# Substitutions in a minibinder against citrate synthase

This site on an Alcaligenaceae citrate synthase poses a mixed chemical problem: hydrophobic side chains lie beside loops bearing arginines, histidines and exposed backbone groups. A binder, here a three-helix protein of 65 residues, must cover nonpolar surface without stranding polar groups.

Target sequence: MFKSDIGGGDADHISIRGYDLVEDLIDKRDFIDVLCLTVLGSFPDANQRRMINMFLVTAADHGLTPSALATRLTLHGAPESMQGAVAAGLLGAGSRYLGVVEYAARFLQQAAADFDGSDEDAEAMAAHAERVVAREREARRRIPGIGHPIHVDADPRSNKILAVATDCGYYGRHCRYVLALAGAASRVFGKPVPLNATGAKAAVLLDMHLTPEFGKGMTLIGRVAGLIAHVIEEREQPISQALWDVASGKRNAG

Starting binder: GKEELRSIALQIIAALIREYQDFFESDEDERKLKIAYELQEIVEDEDVTEEEVEEVLREIFRTFI

Structure prediction before any mutation:
Amino acid sequence: MFKSDIGGGDADHISIRGYDLVEDLIDKRDFIDVLCLTVLGSFPDANQRRMINMFLVTAADHGLTPSALATRLTLHGAPESMQGAVAAGLLGAGSRYLGVVEYAARFLQQAAADFDGSDEDAEAMAAHAERVVAREREARRRIPGIGHPIHVDADPRSNKILAVATDCGYYGRHCRYVLALAGAASRVFGKPVPLNATGAKAAVLLDMHLTPEFGKGMTLIGRVAGLIAHVIEEREQPISQALWDVASGKRNAG
Amino acid sequence: GKEELRSIALQIIAALIREYQDFFESDEDERKLKIAYELQEIVEDEDVTEEEVEEVLREIFRTFI
């Protein structure tokens, strides 16, 4: 017989994972504590909290992205519906845009699992990563989480993410392997191909023993903050009508 | 006016470039990133006209919607 282990209680008490909402959680735990309790089944330690907070921060808003534009255009047609506008922005969370961390984590998880050498054997890891890069290039596929052959600039976000992860004790097999992939891609393409922020997040997520699906969940939760802000800004300083007029081919005389 | 549309276009293009630098798996994604950089150069030109900014915005919708 099914019984949910998430929310519960009785007529007088509300619980989350057996913790009393009123006595144990309200004004005693922060949102990240309750997110981890709800989704993962336990409270985070300080290092896990720090990393999960960073994932949420990096997702919060990236400007007038496709998701933000979808939110603003939906609000234009349904101005009464913040929830509809935000939902429209989240509907595009597939393998692209908002879903890229999950996709990269699934790739990295499989590729690192196929390497059967020691985590400390950097030479063997580099050789394996090079075979993976060559295979993907022959198939005309890009490797998620590493840069593009045309865009050789370093990604300072990935450096910061890995530094924080190292301080938290989460620099492990997947972090080593994703760096080996970036190094291998640089050798195969004959120019620097840096680890990007998506690849860094995916590697740290896996080294925290969290699932690719949880990584997508954190991205969605973080981005709702930005989408709410876009709803509020659109009401105060609308841009949707101007975008519609341009897209529809309408012009002012002159 | 022109400067408002130009500002909106530049902000959309900047967001697209950041998103597509993390893209997956296709020659289409590479093509779209190249288009975003080309559109950026057009809009950053100090002599850009309002009609040219409008065409950039139409291309953004055509290519990235």

Every structure and outcome described here is computed, and none is measured. Each candidate is compared with the reference, the best design so far. Substituted residues belong to the binder, and their contact partners to the target.

## F24E/E54I

Loop residue Phe24 grazes target Arg142 and Pro144, while Glu54 in helix 3 rests against Val246. Predicted affinity is essentially unchanged, so the reference stands. Glu24 meets His148, and Ile54 only brushes Val246 and Arg251. Small gains and losses may cancel.

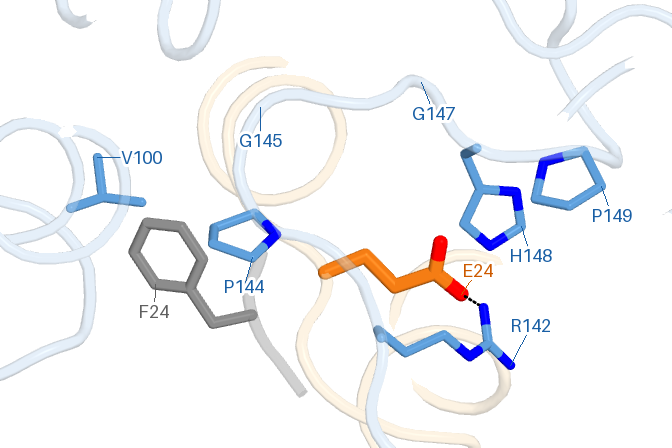
F24E near target Arg142, Pro144 and His148, with the old side chain gray, the new one orange and target residues blue. Throughout, dashed lines are the polar contacts of just the one model drawn; the description keeps to bonds found in a majority of the models.

## F23Q/F61Y

Loop residue Phe23 has no stable partner, whereas Phe61 in helix 3 covers target Leu243 and Ala247. The pair is expected to hurt and is dropped. Gln23 hydrogen-bonds to the backbone of Arg96 and Tyr97, but Tyr61 loses steady contact. Its hydroxyl may suit that nonpolar patch poorly.

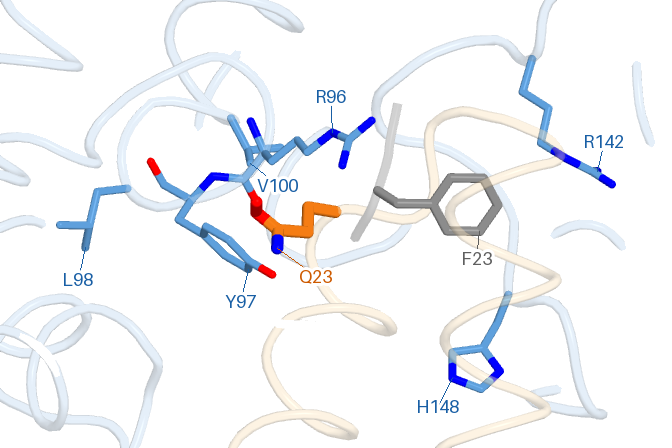
F23Q beside target Arg96, Tyr97 and Val100.

## R18K/E30L

Arg18 in helix 1 hydrogen-bonds to the backbone of target His62, and Glu30 in helix 2 pairs with Arg142. The candidate is predicted to bind about equally well and is not kept. Lys18 disengages, while Leu30 meets Ile150, so nonpolar contact may offset the polar losses.

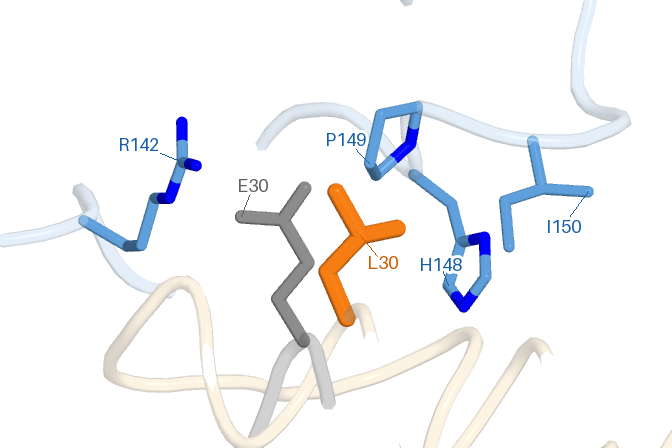
E30L with target Arg142, His148 and Ile150.

## Q11M/E25R

Gln11 in helix 1 lies against target Leu64, and loop residue Glu25 hydrogen-bonds to Tyr103. Predicted affinity decreases, leaving the reference in place. Met11 retains Leu64, while Arg25 gives up Tyr103 for Pro149. The lost hydrogen bond may matter in this setting, although neither substitution is isolated.

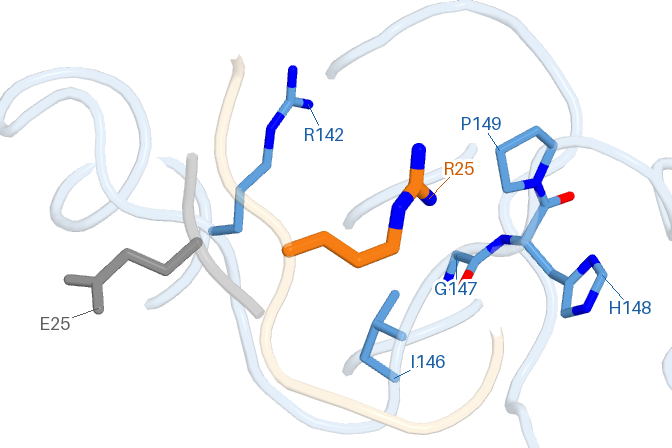
E25R near target Arg142 and Pro149, with the old binder laid onto the new pose.

## F61M/I65L

Phe61 contacts target Leu243 and Ala247, while the terminal Ile65 has no lasting partner. These substitutions are predicted to boost binding, and both enter the reference. Met61 preserves its predecessor's contacts, and Leu65 reaches Pro66 and Leu69. A flexible methionine and a differently branched side chain plausibly bury more hydrophobic surface together.

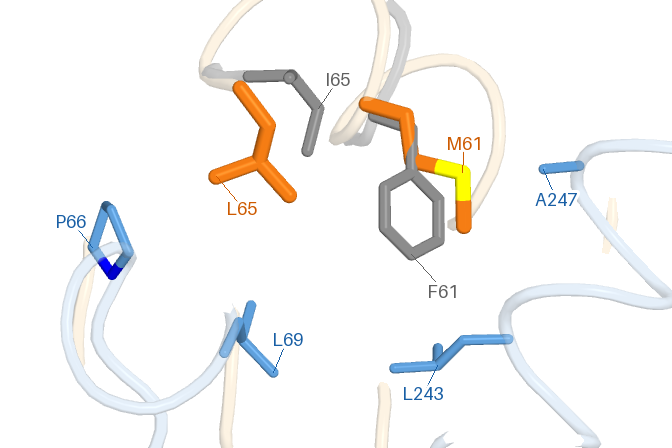
F61M/I65L with target Pro66, Leu69, Leu243 and Ala247.

## Q11Y/I12Y/E54D

In helix 1, Gln11 touches target Leu64, and Ile12 touches Leu64 and Leu69. Glu54 adjoins Val246 and forms a salt bridge with Arg251. The candidate is predicted to bind far worse and is discarded. No reliable binding geometry emerges, so crowding by the bulky tyrosines is only a conjecture.

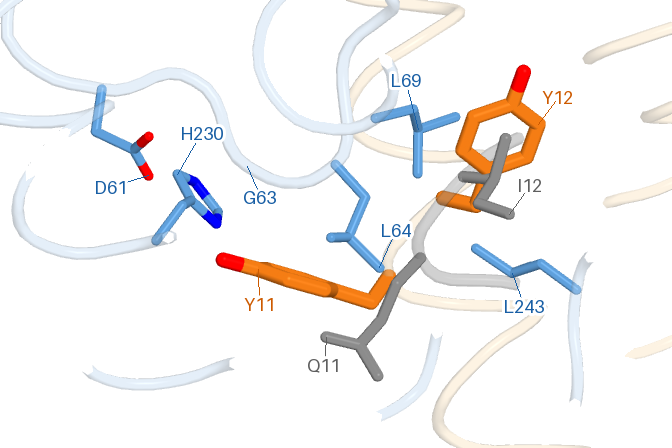
Q11Y/I12Y with target Leu64, Leu69 and Leu243.

## E25D/E54Q

Glu25 now pairs with target Arg96, touches Tyr103 and shares a backbone hydrogen bond with Arg142; Glu54 pairs with Arg251. Little change in binding is expected, and neither substitution is retained. Asp25 merely skims Arg141 and Arg142, and Gln54 keeps only Val246. The salt bridges appear dispensable, unless new contact between binder Lys34 and target Ile150 compensates.

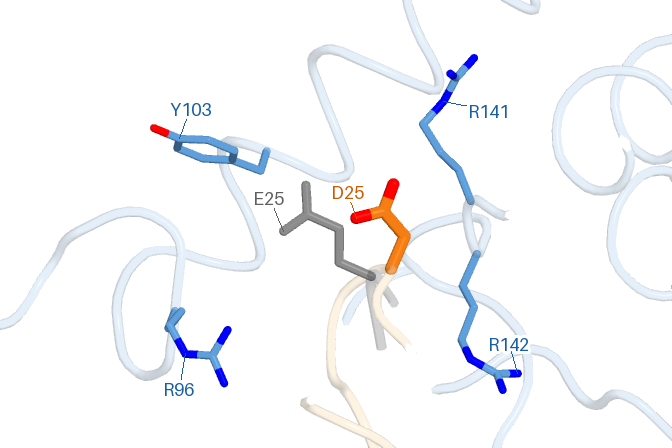
E25D among target Arg96, Tyr103, Arg141 and Arg142.

## F24A/L57A

Phe24 leans on target Arg142, and Leu57 in helix 3 on Val246. Shortening both is predicted to diminish binding, so the reference holds. Ala24 scarcely reaches Arg142. Ala57 still meets Val246, but binder Arg58 loses its hydrogen bond to that residue's backbone. Reduced burial is a likely cost.

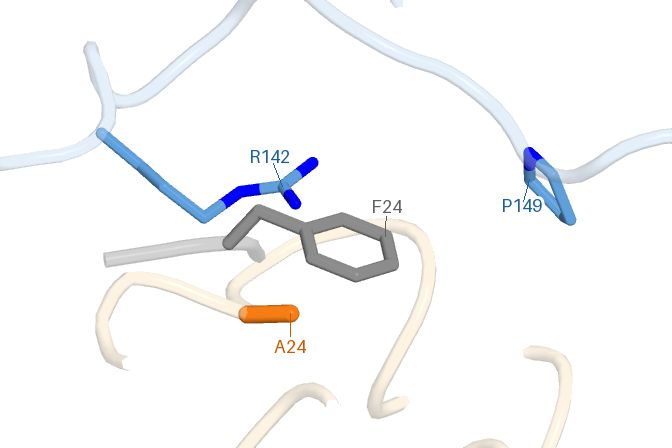
F24A beside target Arg142 and Pro149.

## Y37V/E54L

Tyr37 in helix 2 lightly touches target Ile150, while Glu54 engages Val246 and Arg251. The combination is expected to hurt and is set aside. Val37 settles against Ile150, and Leu54 extends its contacts to Asn252 and Ala253. This packing may not repay the hydrogen bonds that binder Glu25 and Arg58 lose to the backbone of Arg142 and Val246, respectively.

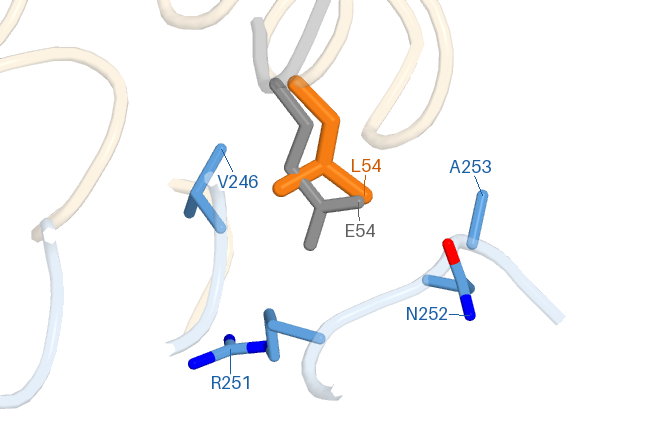
E54L with target Val246, Arg251, Asn252 and Ala253.

## F24L/E25R/K34Y

Phe24 contacts target Arg142; Glu25 engages Arg96, Tyr103 and the Arg142 backbone; Lys34 in helix 2 lacks a steady partner. Predicted affinity increases, and all three substitutions are carried forward. Leu24 spans Arg142 and His148, Arg25 keeps the backbone bond and lies against Arg96 despite their like charges, and Tyr34 remains unengaged. The backbone of binder Phe23 also gains a hydrogen bond to Arg96, suggesting that the whole loop fits better.

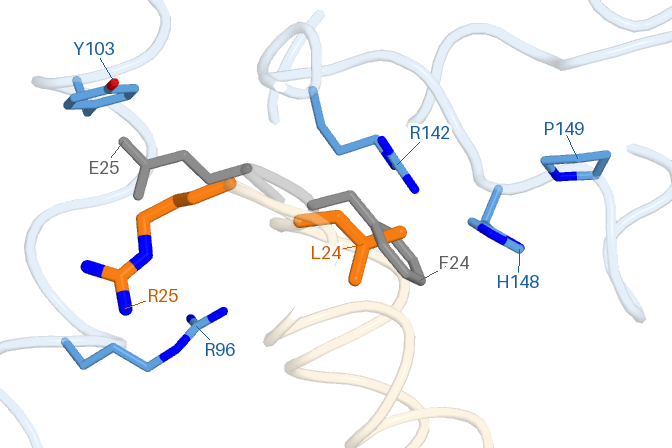
F24L/E25R with target Arg96, Arg142 and His148.

## F23N/S26N

Besides its backbone bond to target Arg96, Phe23 now touches Val100, Tyr103 and Pro144. Ser26, in the same loop, brushes Arg140 and Arg142. The candidate is predicted to bind better and becomes the reference. Asn23 adds hydrogen bonds to the backbone of Ser95 and Arg96, while Asn26 stays peripheral. A short amide plausibly suits these exposed peptide groups, though its contribution is not isolated.

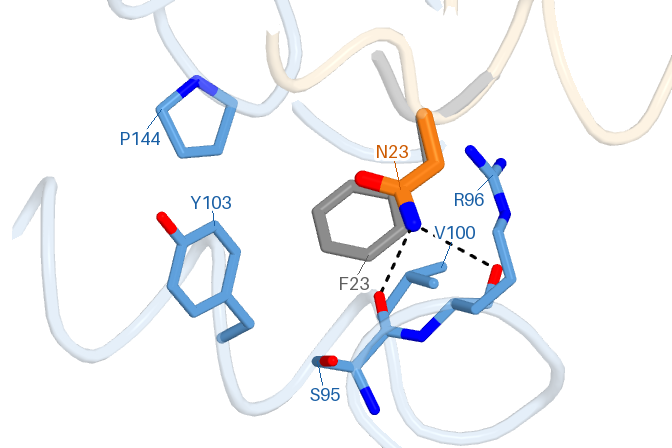
F23N beside target Ser95, Arg96 and Val100.

## R25E/E30T

Arg25 hydrogen-bonds to target Ser95 and the Arg142 backbone while resting on Arg96. Glu30 pairs with Arg142 and hydrogen-bonds to His148. Predicted affinity decreases, and both substitutions are dropped. Glu25 trades Arg96 for Tyr103, and Thr30 offers only a hydrogen bond to Arg142. Losing the salt bridge may contribute, but R18K/E30L tolerates that loss, so the broken backbone bond from binder Glu19 to Arg96 may also matter.

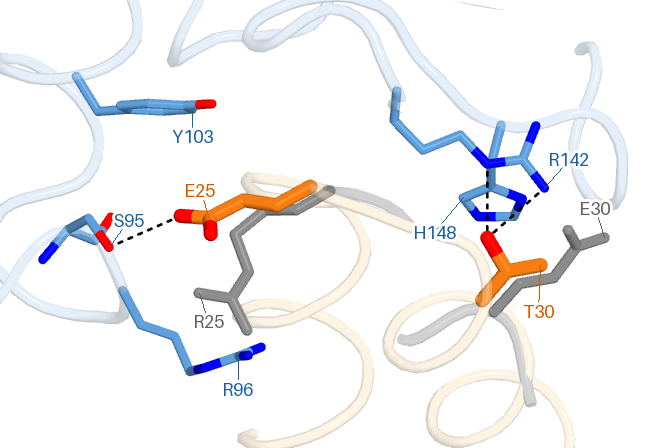
R25E/E30T with target Ser95, Arg96, Arg142 and His148.

## R25W/D27Q

Arg25 sits against target Ser95 and Arg96, and Asp27 in helix 2 forms a salt bridge with Arg142. The changes are predicted to diminish binding sharply and are not adopted. Trp25 spreads over Ser95, Val100, Tyr103 and Pro144, while Gln27 hardly reaches Arg140 and Arg142. Binder Glu19, Tyr20 and Asn23 lose contacts around Ser95 and Arg96, so both loop displacement and charge removal are plausible causes.

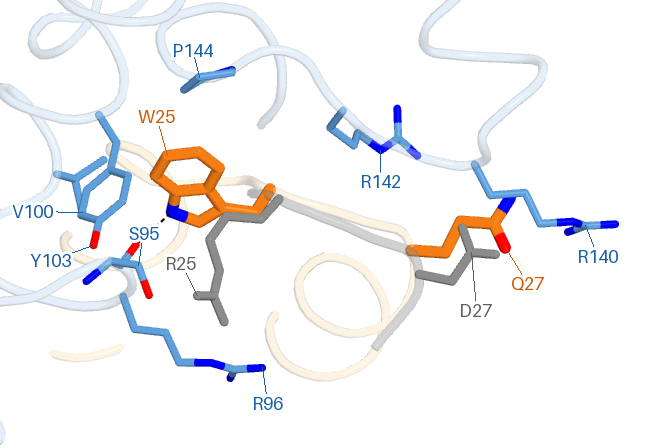
R25W/D27Q among target Ser95, Tyr103, Arg140 and Arg142.

## I35R/E46P

Neither Ile35 in helix 2 nor Glu46 in the following loop contacts the target consistently. The pair is expected to help and joins the reference. Arg35 and Pro46 also stay off the interface, although binder Leu16 gains contact with Tyr97. The contacts explain little here; proline might stiffen the binder's loop.

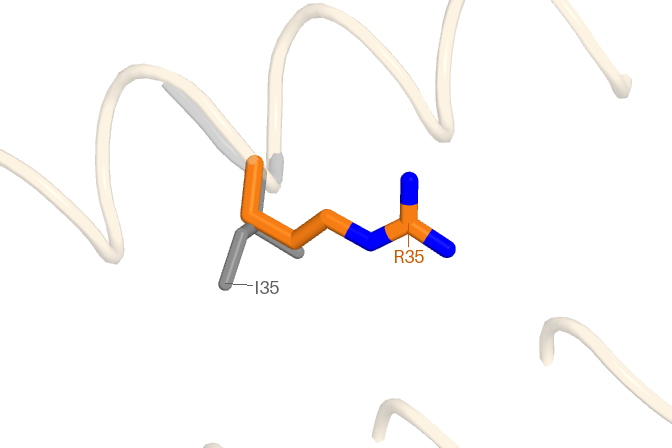
I35R, with no target residue close enough to be drawn.

## D22Y/N26E/Y37S

Asp22 in helix 1 pairs with target Arg157 near Asp155, Asn26 skims Arg140 and Arg142, and Tyr37 rests on Ile150. Predicted affinity decreases steeply, and the reference is kept. Tyr22 contacts Asp155 and Asn196 but forfeits the salt bridge, and Ser37 leaves Ile150. These losses probably outweigh the new pairing of Glu26 with Arg96.

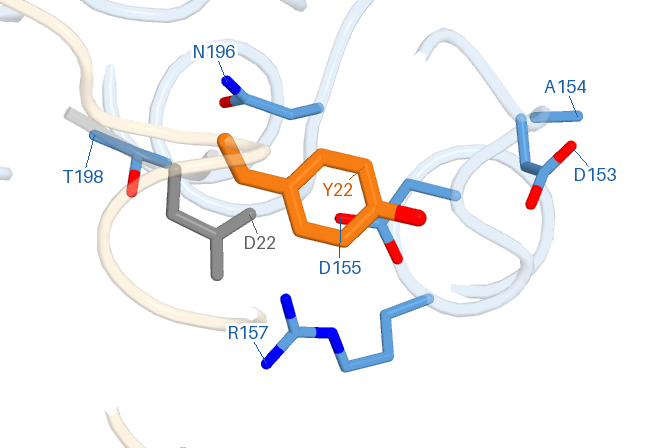
D22Y near target Asp155, Arg157 and Asn196.

## The resulting design and what the site favors

The best design carries F23N/F24L/E25R/S26N/K34Y/I35R/E46P/F61M/I65L and is predicted to bind far better than the start, with a confidently modelled interface.

Final binder: GKEELRSIALQIIAALIREYQDNLRNDEDERKLYRAYELQEIVEDPDVTEEEVEEVLREIMRTFL

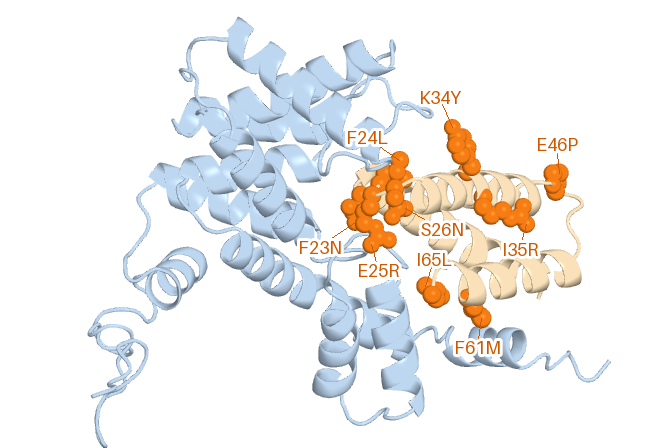
The final complex, with the target pale blue, the binder pale orange and side chains that differ from the start as orange spheres.

The predictions favor aliphatic side chains on the hydrophobic surface: binder Ile12, Leu16 and Leu65 around target Leu64, Pro66 and Leu69, and binder Leu57 and Met61 on Leu243, Val246 and Ala247. Along the target's loops, they favor a short amide at binder position 23, leucine at 24 alongside arginine at 25, and tyrosine at 37 against Ile150. Carboxylates at binder positions 22, 27, 29 and 30 complement target Arg157, Arg140, Arg142 and Arg96.

Because the substitutions come in groups, the cautions apply to combinations. The predictions disfavor those that place bulky aromatics at binder positions 11, 12, 22 or 25, put tyrosine at 61, neutralize Asp27, or reduce positions 24, 37 and 57 to small side chains.